Fitting a helical minibinder to a charged helix of an FMN reductase

A solvent-exposed helix covered in polar side chains is awkward to bind. Its charged groups are already well hydrated, so a binder must replace the water it displaces with suitable partners and find what little nonpolar surface there is. The site here is such a helix, with a neighboring patch, on the NADPH-dependent FMN reductase from Amniculibacterium. All structures and binding changes described are computed, and none has been measured experimentally.

The target sequence is MKILAFAATNSKKSINAQLVQHVSSRFNNADIDFVDLNHFEMPIYSMDREIENGVPDLAVDFAKKIDASDLIIISFAEHNGTYTTAFKNIFDWISRIPGRKAFGDKNIFALATSNGPRGAQGVLDVATTRFPYNGGYIVDQFSLPHFSENFNPEKGITHLELEEILSNKIDQVKLHLQKVKQESCS

The 91-residue binder starts as DDDDDDDDDDDDMLADIDAFKDKMSNGPRTLESVEEFRRLLRELLRKYLANKSNMSEKSQSFFESELDFFRRFLAEAFDRALEEEEERRRR

The target helix runs from Leu160 through an acidic stretch (Glu161, Glu163, Glu164, Asp171) to Lys174, Leu175 and Gln178, with Arg26 and Asn28 alongside. The binder meets it with its second and third helices. Substitutions always refer to the binder, and each design is compared with the parent sequence, the best one up to that point.

The first design combines Arg38Tyr, Glu64Ile and Arg71Lys. Arg38 forms salt bridges with target Glu164 and Asp171, Glu64 rests on Leu160, and Arg71 pairs with Glu163 and hydrogen-bonds to Ser167. Predicted affinity decreases sharply, and no reliable binding mode emerges. Tyrosine cannot replace the charge of Arg38, which may contribute, but the three effects cannot be separated.

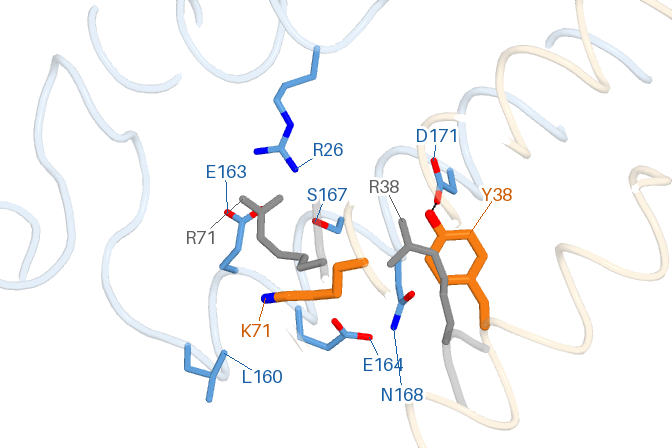
Arg71Lys and Arg38Tyr near target Glu163, Glu164 and Asp171, with old side chains gray, new ones orange and target residues blue. Each close-up shows one of several predicted models, with close polar atoms joined by dashes; the text counts only contacts that most of the models share.

Next come Phe78Met, Leu82Arg and Glu85Gln. Phe78 lies against target Asp171, Leu82 sits among Lys174, Leu175 and Gln178, and Glu85 grazes Gln178. This is a much poorer predicted binder, with no dependable placement. Putting a positive charge where leucine lay beside Lys174 is a plausible cost.

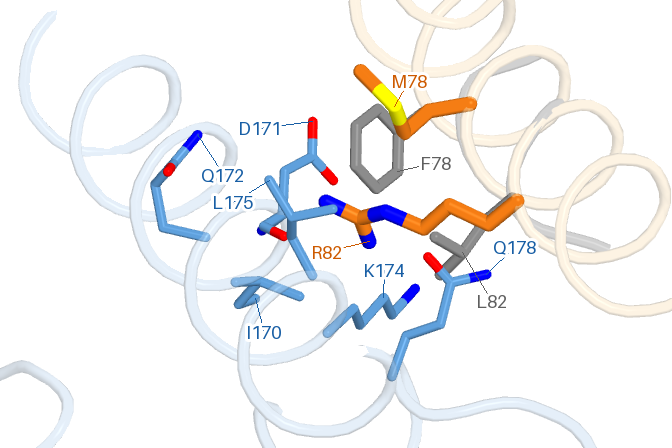
Leu82Arg and Phe78Met, overlaid on the parent pose, with target Asp171, Lys174, Leu175 and Gln178.

Glu35Gln alone neutralizes a carboxylate close to target Asp171. The substitution is predicted to be tolerated, with essentially no change, and the parent sequence stays. Gln35 only brushes Asp171 and Gln172, suggesting that the original repulsion costs little.

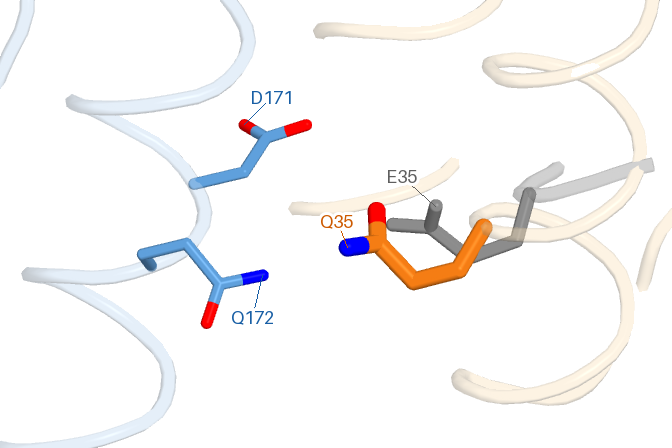
Glu35Gln beside target Asp171 and Gln172.

Arg38Glu, Arg71Met and Leu82Arg alter both arginines that pair with the acidic stretch, plus the leucine on target Leu175. The predicted effect is strongly negative, and the complex is left uncertain. Glu38 would face two carboxylates and methionine cannot form a salt bridge, so poorer charge matching is a likely factor.

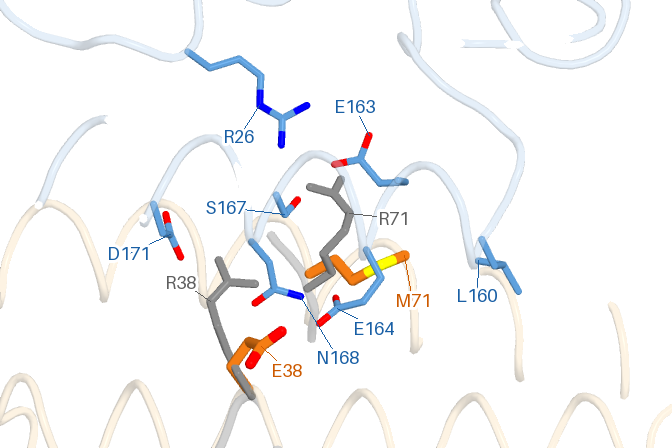
Arg71Met and Arg38Glu, overlaid on the parent pose, with target Glu163, Glu164 and Asp171.

The following design carries Glu35Asp, Phe37Leu and Glu86Ala. Glu35 is near target Asp171, Phe37 has no consistent target contact, and Glu86 pairs with Lys181. Predicted affinity increases, and this becomes the parent sequence. Asp35 and Leu37 stay clear of the target, while Ala86 packs against Gln178. The contacts do not readily explain the gain, but the Lys181 salt bridge appears dispensable.

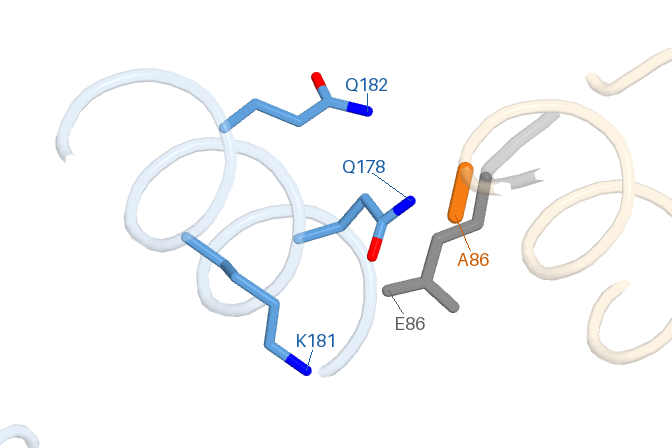
Glu86Ala with target Gln178, Lys181 and Gln182.

Ala75Asp changes a third-helix residue that makes no lasting contact with the target. It is predicted to be advantageous and is carried forward. Asp75 forms a salt bridge with target Arg26 and a hydrogen bond to Ser167, and binder Arg71 regains a bond to Ser167 lost in the previous step. These gains apparently outweigh the proximity of target Asp171.

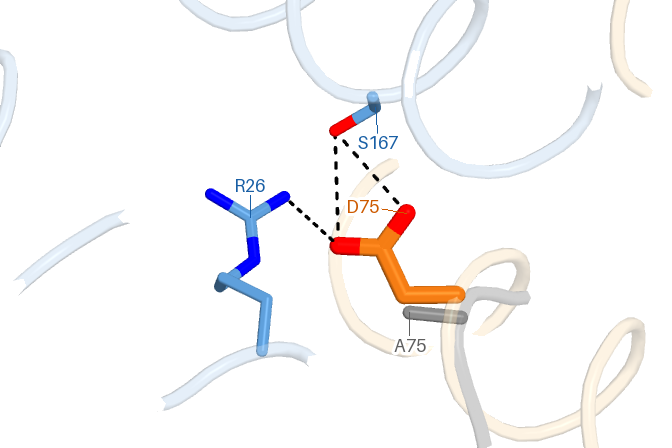
Ala75Asp with target Arg26 and Ser167.

Leu31Tyr, Phe78Trp and Leu82Ala come together. Leu31 skims target Leu175, Phe78 covers Asp171 and Lys174, and Leu82 contacts Lys174, Leu175 and Gln178. Predicted affinity is lower. The binder moves to a different pose, with Tyr31 and Trp78 against Lys101 and hydrogen-bonded to the Tyr133 backbone, and Ala82 on Tyr133. Reshaping these nonpolar side chains may spoil the original fit.

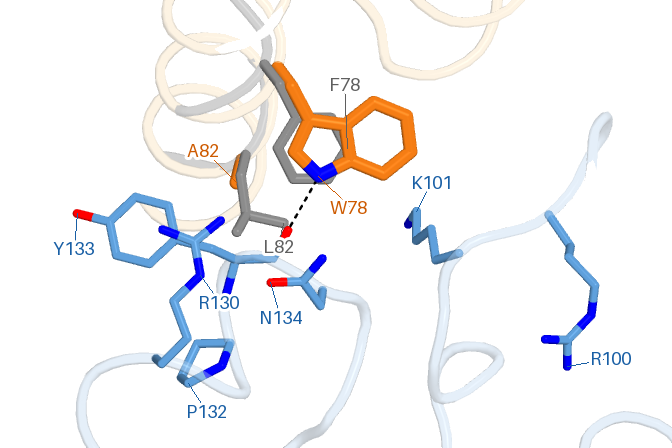
Phe78Trp and Leu82Ala near target Lys101 and Tyr133, with the old binder overlaid on the new pose.

In the design with Asp35Gln, Glu64Asp and Asp68Asn, the first position is off the target, Glu64 lies on Leu160, and Asp68 just reaches that same leucine. The combination is predicted to be severely damaging and yields no convincing complex. Since glutamine at 35 was tolerated earlier, suspicion falls on the other two, perhaps because the shorter Asp64 covers Leu160 less well.

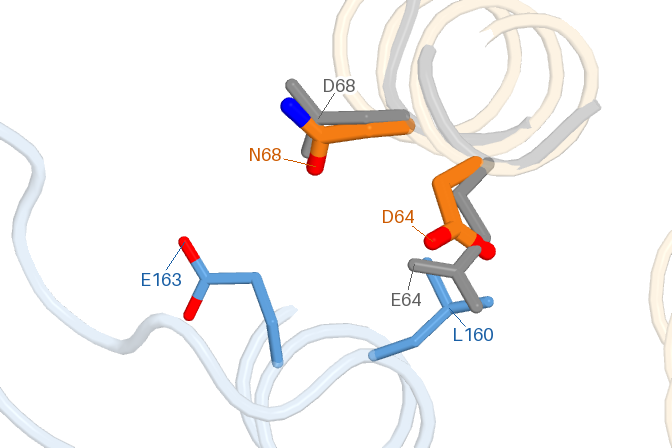
Glu64Asp and Asp68Asn, overlaid on the parent pose, with target Leu160 and Glu163.

Arg42His, Asp79Tyr and Arg89Asn span the interface. Arg42 lies on target Glu164 and hydrogen-bonds to Asn168, Asp79 engages Asn28 and Lys174, and Arg89 touches Gln182. Predicted affinity is far lower, with no trustworthy pose. One candidate cause is losing the Asp79 carboxylate, which suits both the amide and the lysine.

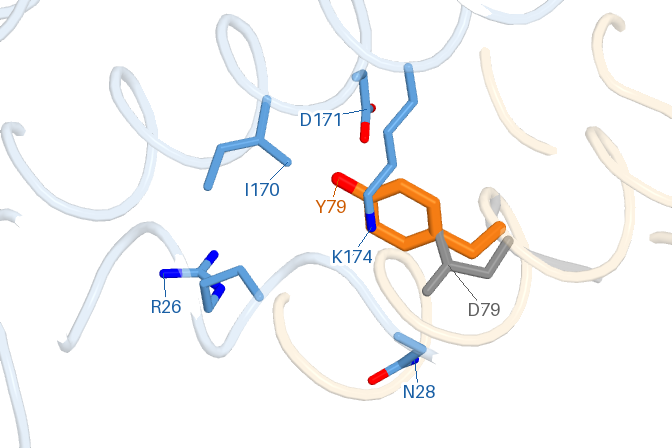
Asp79Tyr, overlaid on the parent pose, with target Asn28 and Lys174.

Another design joins Leu31Ala, Asp75Gln and Glu85Leu. Leu31 and Glu85 make glancing contacts with target Leu175 and Gln182, while Asp75 engages Arg26 and Ser167. The result is a far poorer predicted binder that cannot be placed reliably. Glutamine forfeits the salt bridge, but that is probably only part of the cause, since earlier designs dock with alanine there.

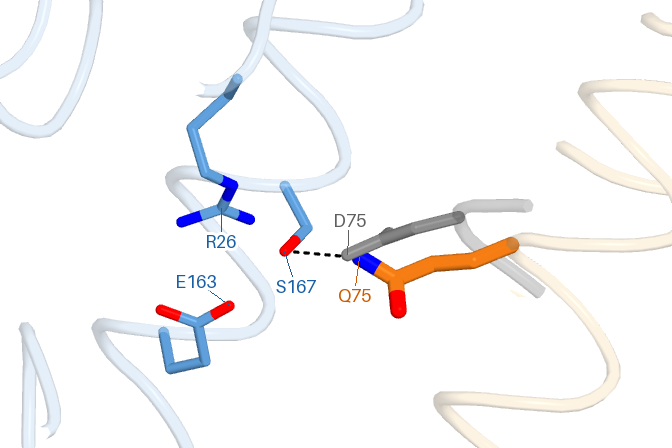
Asp75Gln with target Arg26, Glu163 and Ser167.

Glu64Val, Arg71Ser and Asp75Asn replace the side chains facing target Leu160, Glu163 and Arg26, respectively. The predicted effect is large and negative, again without a well-defined complex. Removing two neighboring salt bridges at once may be responsible, although Val64 could contribute.

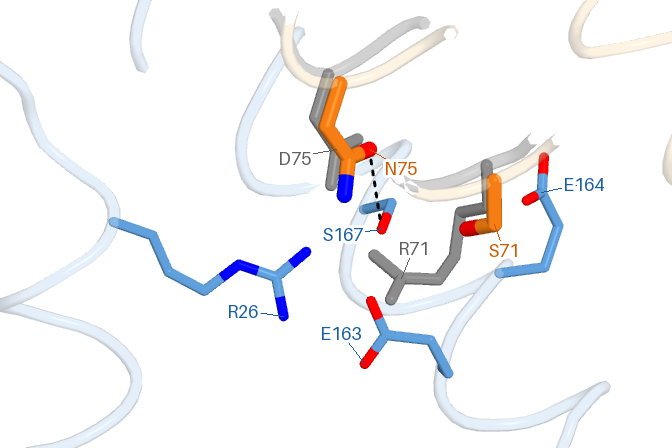
Arg71Ser and Asp75Asn with target Arg26, Glu163 and Ser167.

Leu41Ile, Leu49Ile and Asp75Glu are all conservative. Leu41 lightly touches target Glu164, Leu49 rests on Glu161, and Asp75 binds Arg26 and Ser167. Predicted affinity is about unchanged, so the parent sequence is retained. Both isoleucines make only light contact. Glu75 keeps the Arg26 salt bridge while the hydrogen bonds to Ser167 disappear, suggesting that the charge matters more than those bonds.

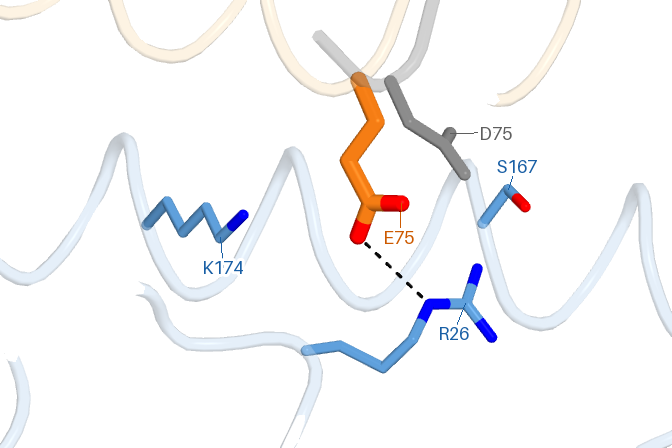
Asp75Glu with target Arg26, Ser167 and Lys174.

Then come Arg38Lys, Arg42Leu and Glu64Asp. Here Arg38 pairs with target Asp171, Arg42 contacts Glu164 and Asn168, and Glu64 meets Leu160. Predicted affinity decreases steeply, and the binding mode is unresolved. Lysine keeps the charge but lacks arginine's broad hydrogen-bonding group, and Asp64 has appeared in a poor design before. Either could matter.

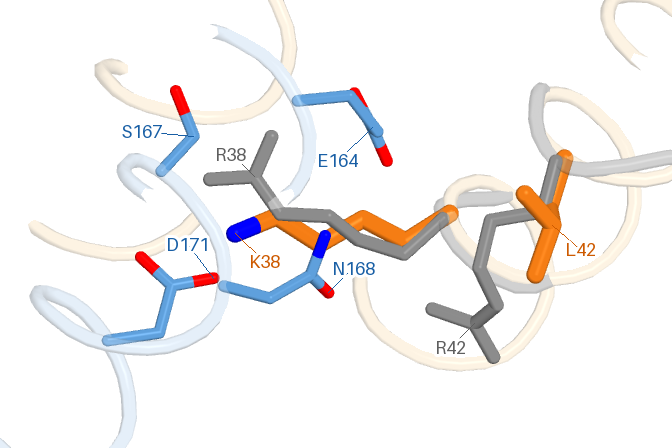
Arg38Lys and Arg42Leu, overlaid on the parent pose, with target Glu164, Asn168 and Asp171.

Arg42Gln, Glu64Arg and Phe78His change residues lying on target Glu164, Leu160 and Asp171, respectively. Together they are predicted to be highly damaging, and no credible pose is found. The charge reversal at 64 or the smaller, more polar ring at 78 might disturb packing, but neither is tested alone.

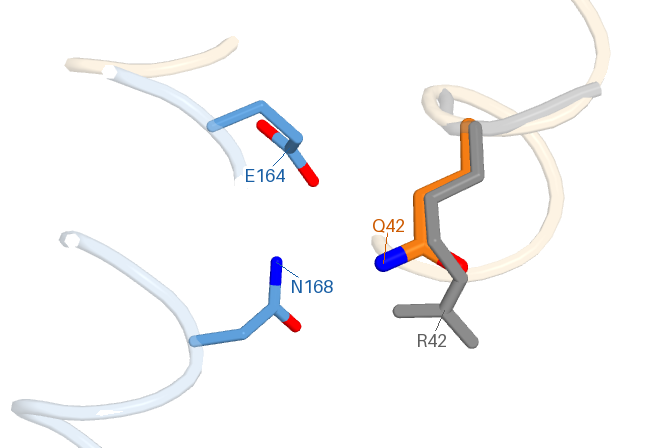
Arg42Gln, overlaid on the parent pose, with target Glu164 and Asn168.

Asp35Gln, Arg42Leu and Leu45Ile all fall on the second helix. Asp35 is clear of the target, Arg42 contacts Glu164 and Asn168, and Leu45 lies on Leu160 and Glu164. This is a much better predicted binder and becomes the parent sequence. Leu42 packs against Glu164 and Ile165, Ile45 extends its contacts to Glu161, and Gln35 brushes Gln172 and Leu175. Binder Arg38 also recovers its salt bridge with Glu164, and Arg46 packs on Glu161. Better nonpolar packing may seat the helix more favorably, though no single substitution can be credited. Leu42 is therefore unlikely to explain the earlier loss by itself.

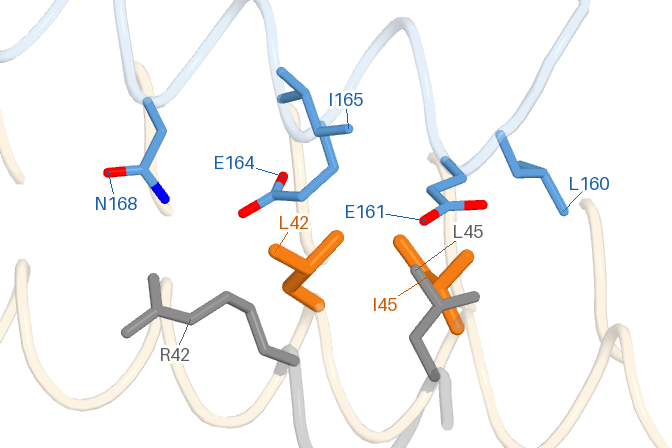
Leu45Ile and Arg42Leu with target Leu160, Glu161, Glu164 and Ile165.

Gln35Met, Arg46His and Arg71Phe follow. Gln35 grazes target Gln172 and Leu175, while Arg46 and Arg71 form salt bridges with Glu161 and Glu163. Predicted affinity is much lower. Met35 scarcely reaches Gln172, His46 hydrogen-bonds to Glu161, and Phe71 lies on Glu163 and Glu164. Both salt bridges are gone, as is the Leu42 contact with Ile165. Covering carboxylates without compensating their charge is a likely penalty.

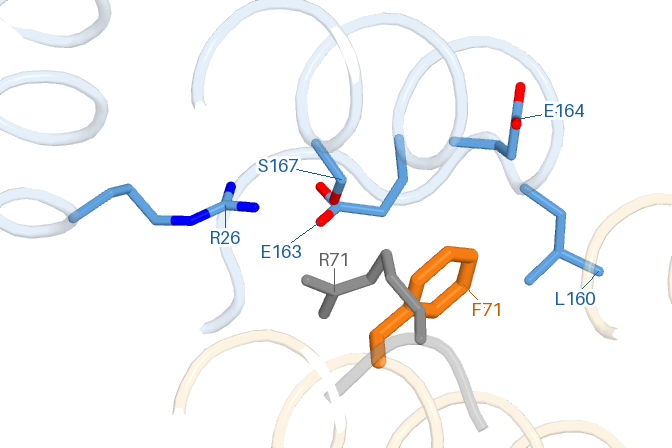
Arg71Phe with target Glu163, Glu164 and Ser167.

The best design overall carries Glu35Gln, Phe37Leu, Arg42Leu, Leu45Ile, Ala75Asp and Glu86Ala relative to the start. Its predicted affinity is much higher, and its interface is modelled with confidence.

Its sequence is DDDDDDDDDDDDMLADIDAFKDKMSNGPRTLESVQELRRLLLELIRKYLANKSNMSEKSQSFFESELDFFRRFLDEAFDRALEEEAERRRR

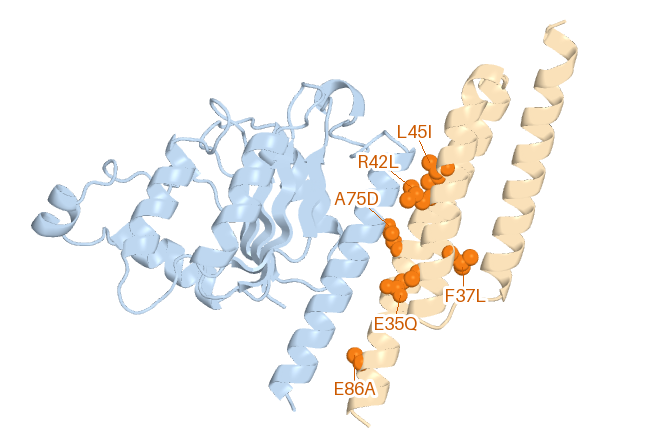
The final complex, with the target pale blue, the binder pale orange and side chains that differ from the start as orange spheres.

Against this target, the predictions favor matched charges around compact nonpolar packing. Binder Arg38, Arg46 and Arg71 meet the acidic stretch, while a carboxylate at 75 meets Arg26 and Asp79 meets Lys174 and Asn28. Ala75Asp is the only gain traced to a single substitution. Leu42 and Ile45 suit the surface formed by target Leu160, Ile165 and the glutamate stems, with binder Tyr48 and Glu64 also covering Leu160. Further along, Phe78 and Leu82 pack on the stretch from Asp171 to Gln178. Position 35 is permissive, and 86 needs no charge. The predictions argue against neutralizing the paired charges or replacing Arg38, Glu64, Arg71, Phe78 or Leu82, even conservatively, although that evidence comes from combined substitutions and does not show each residue to be essential.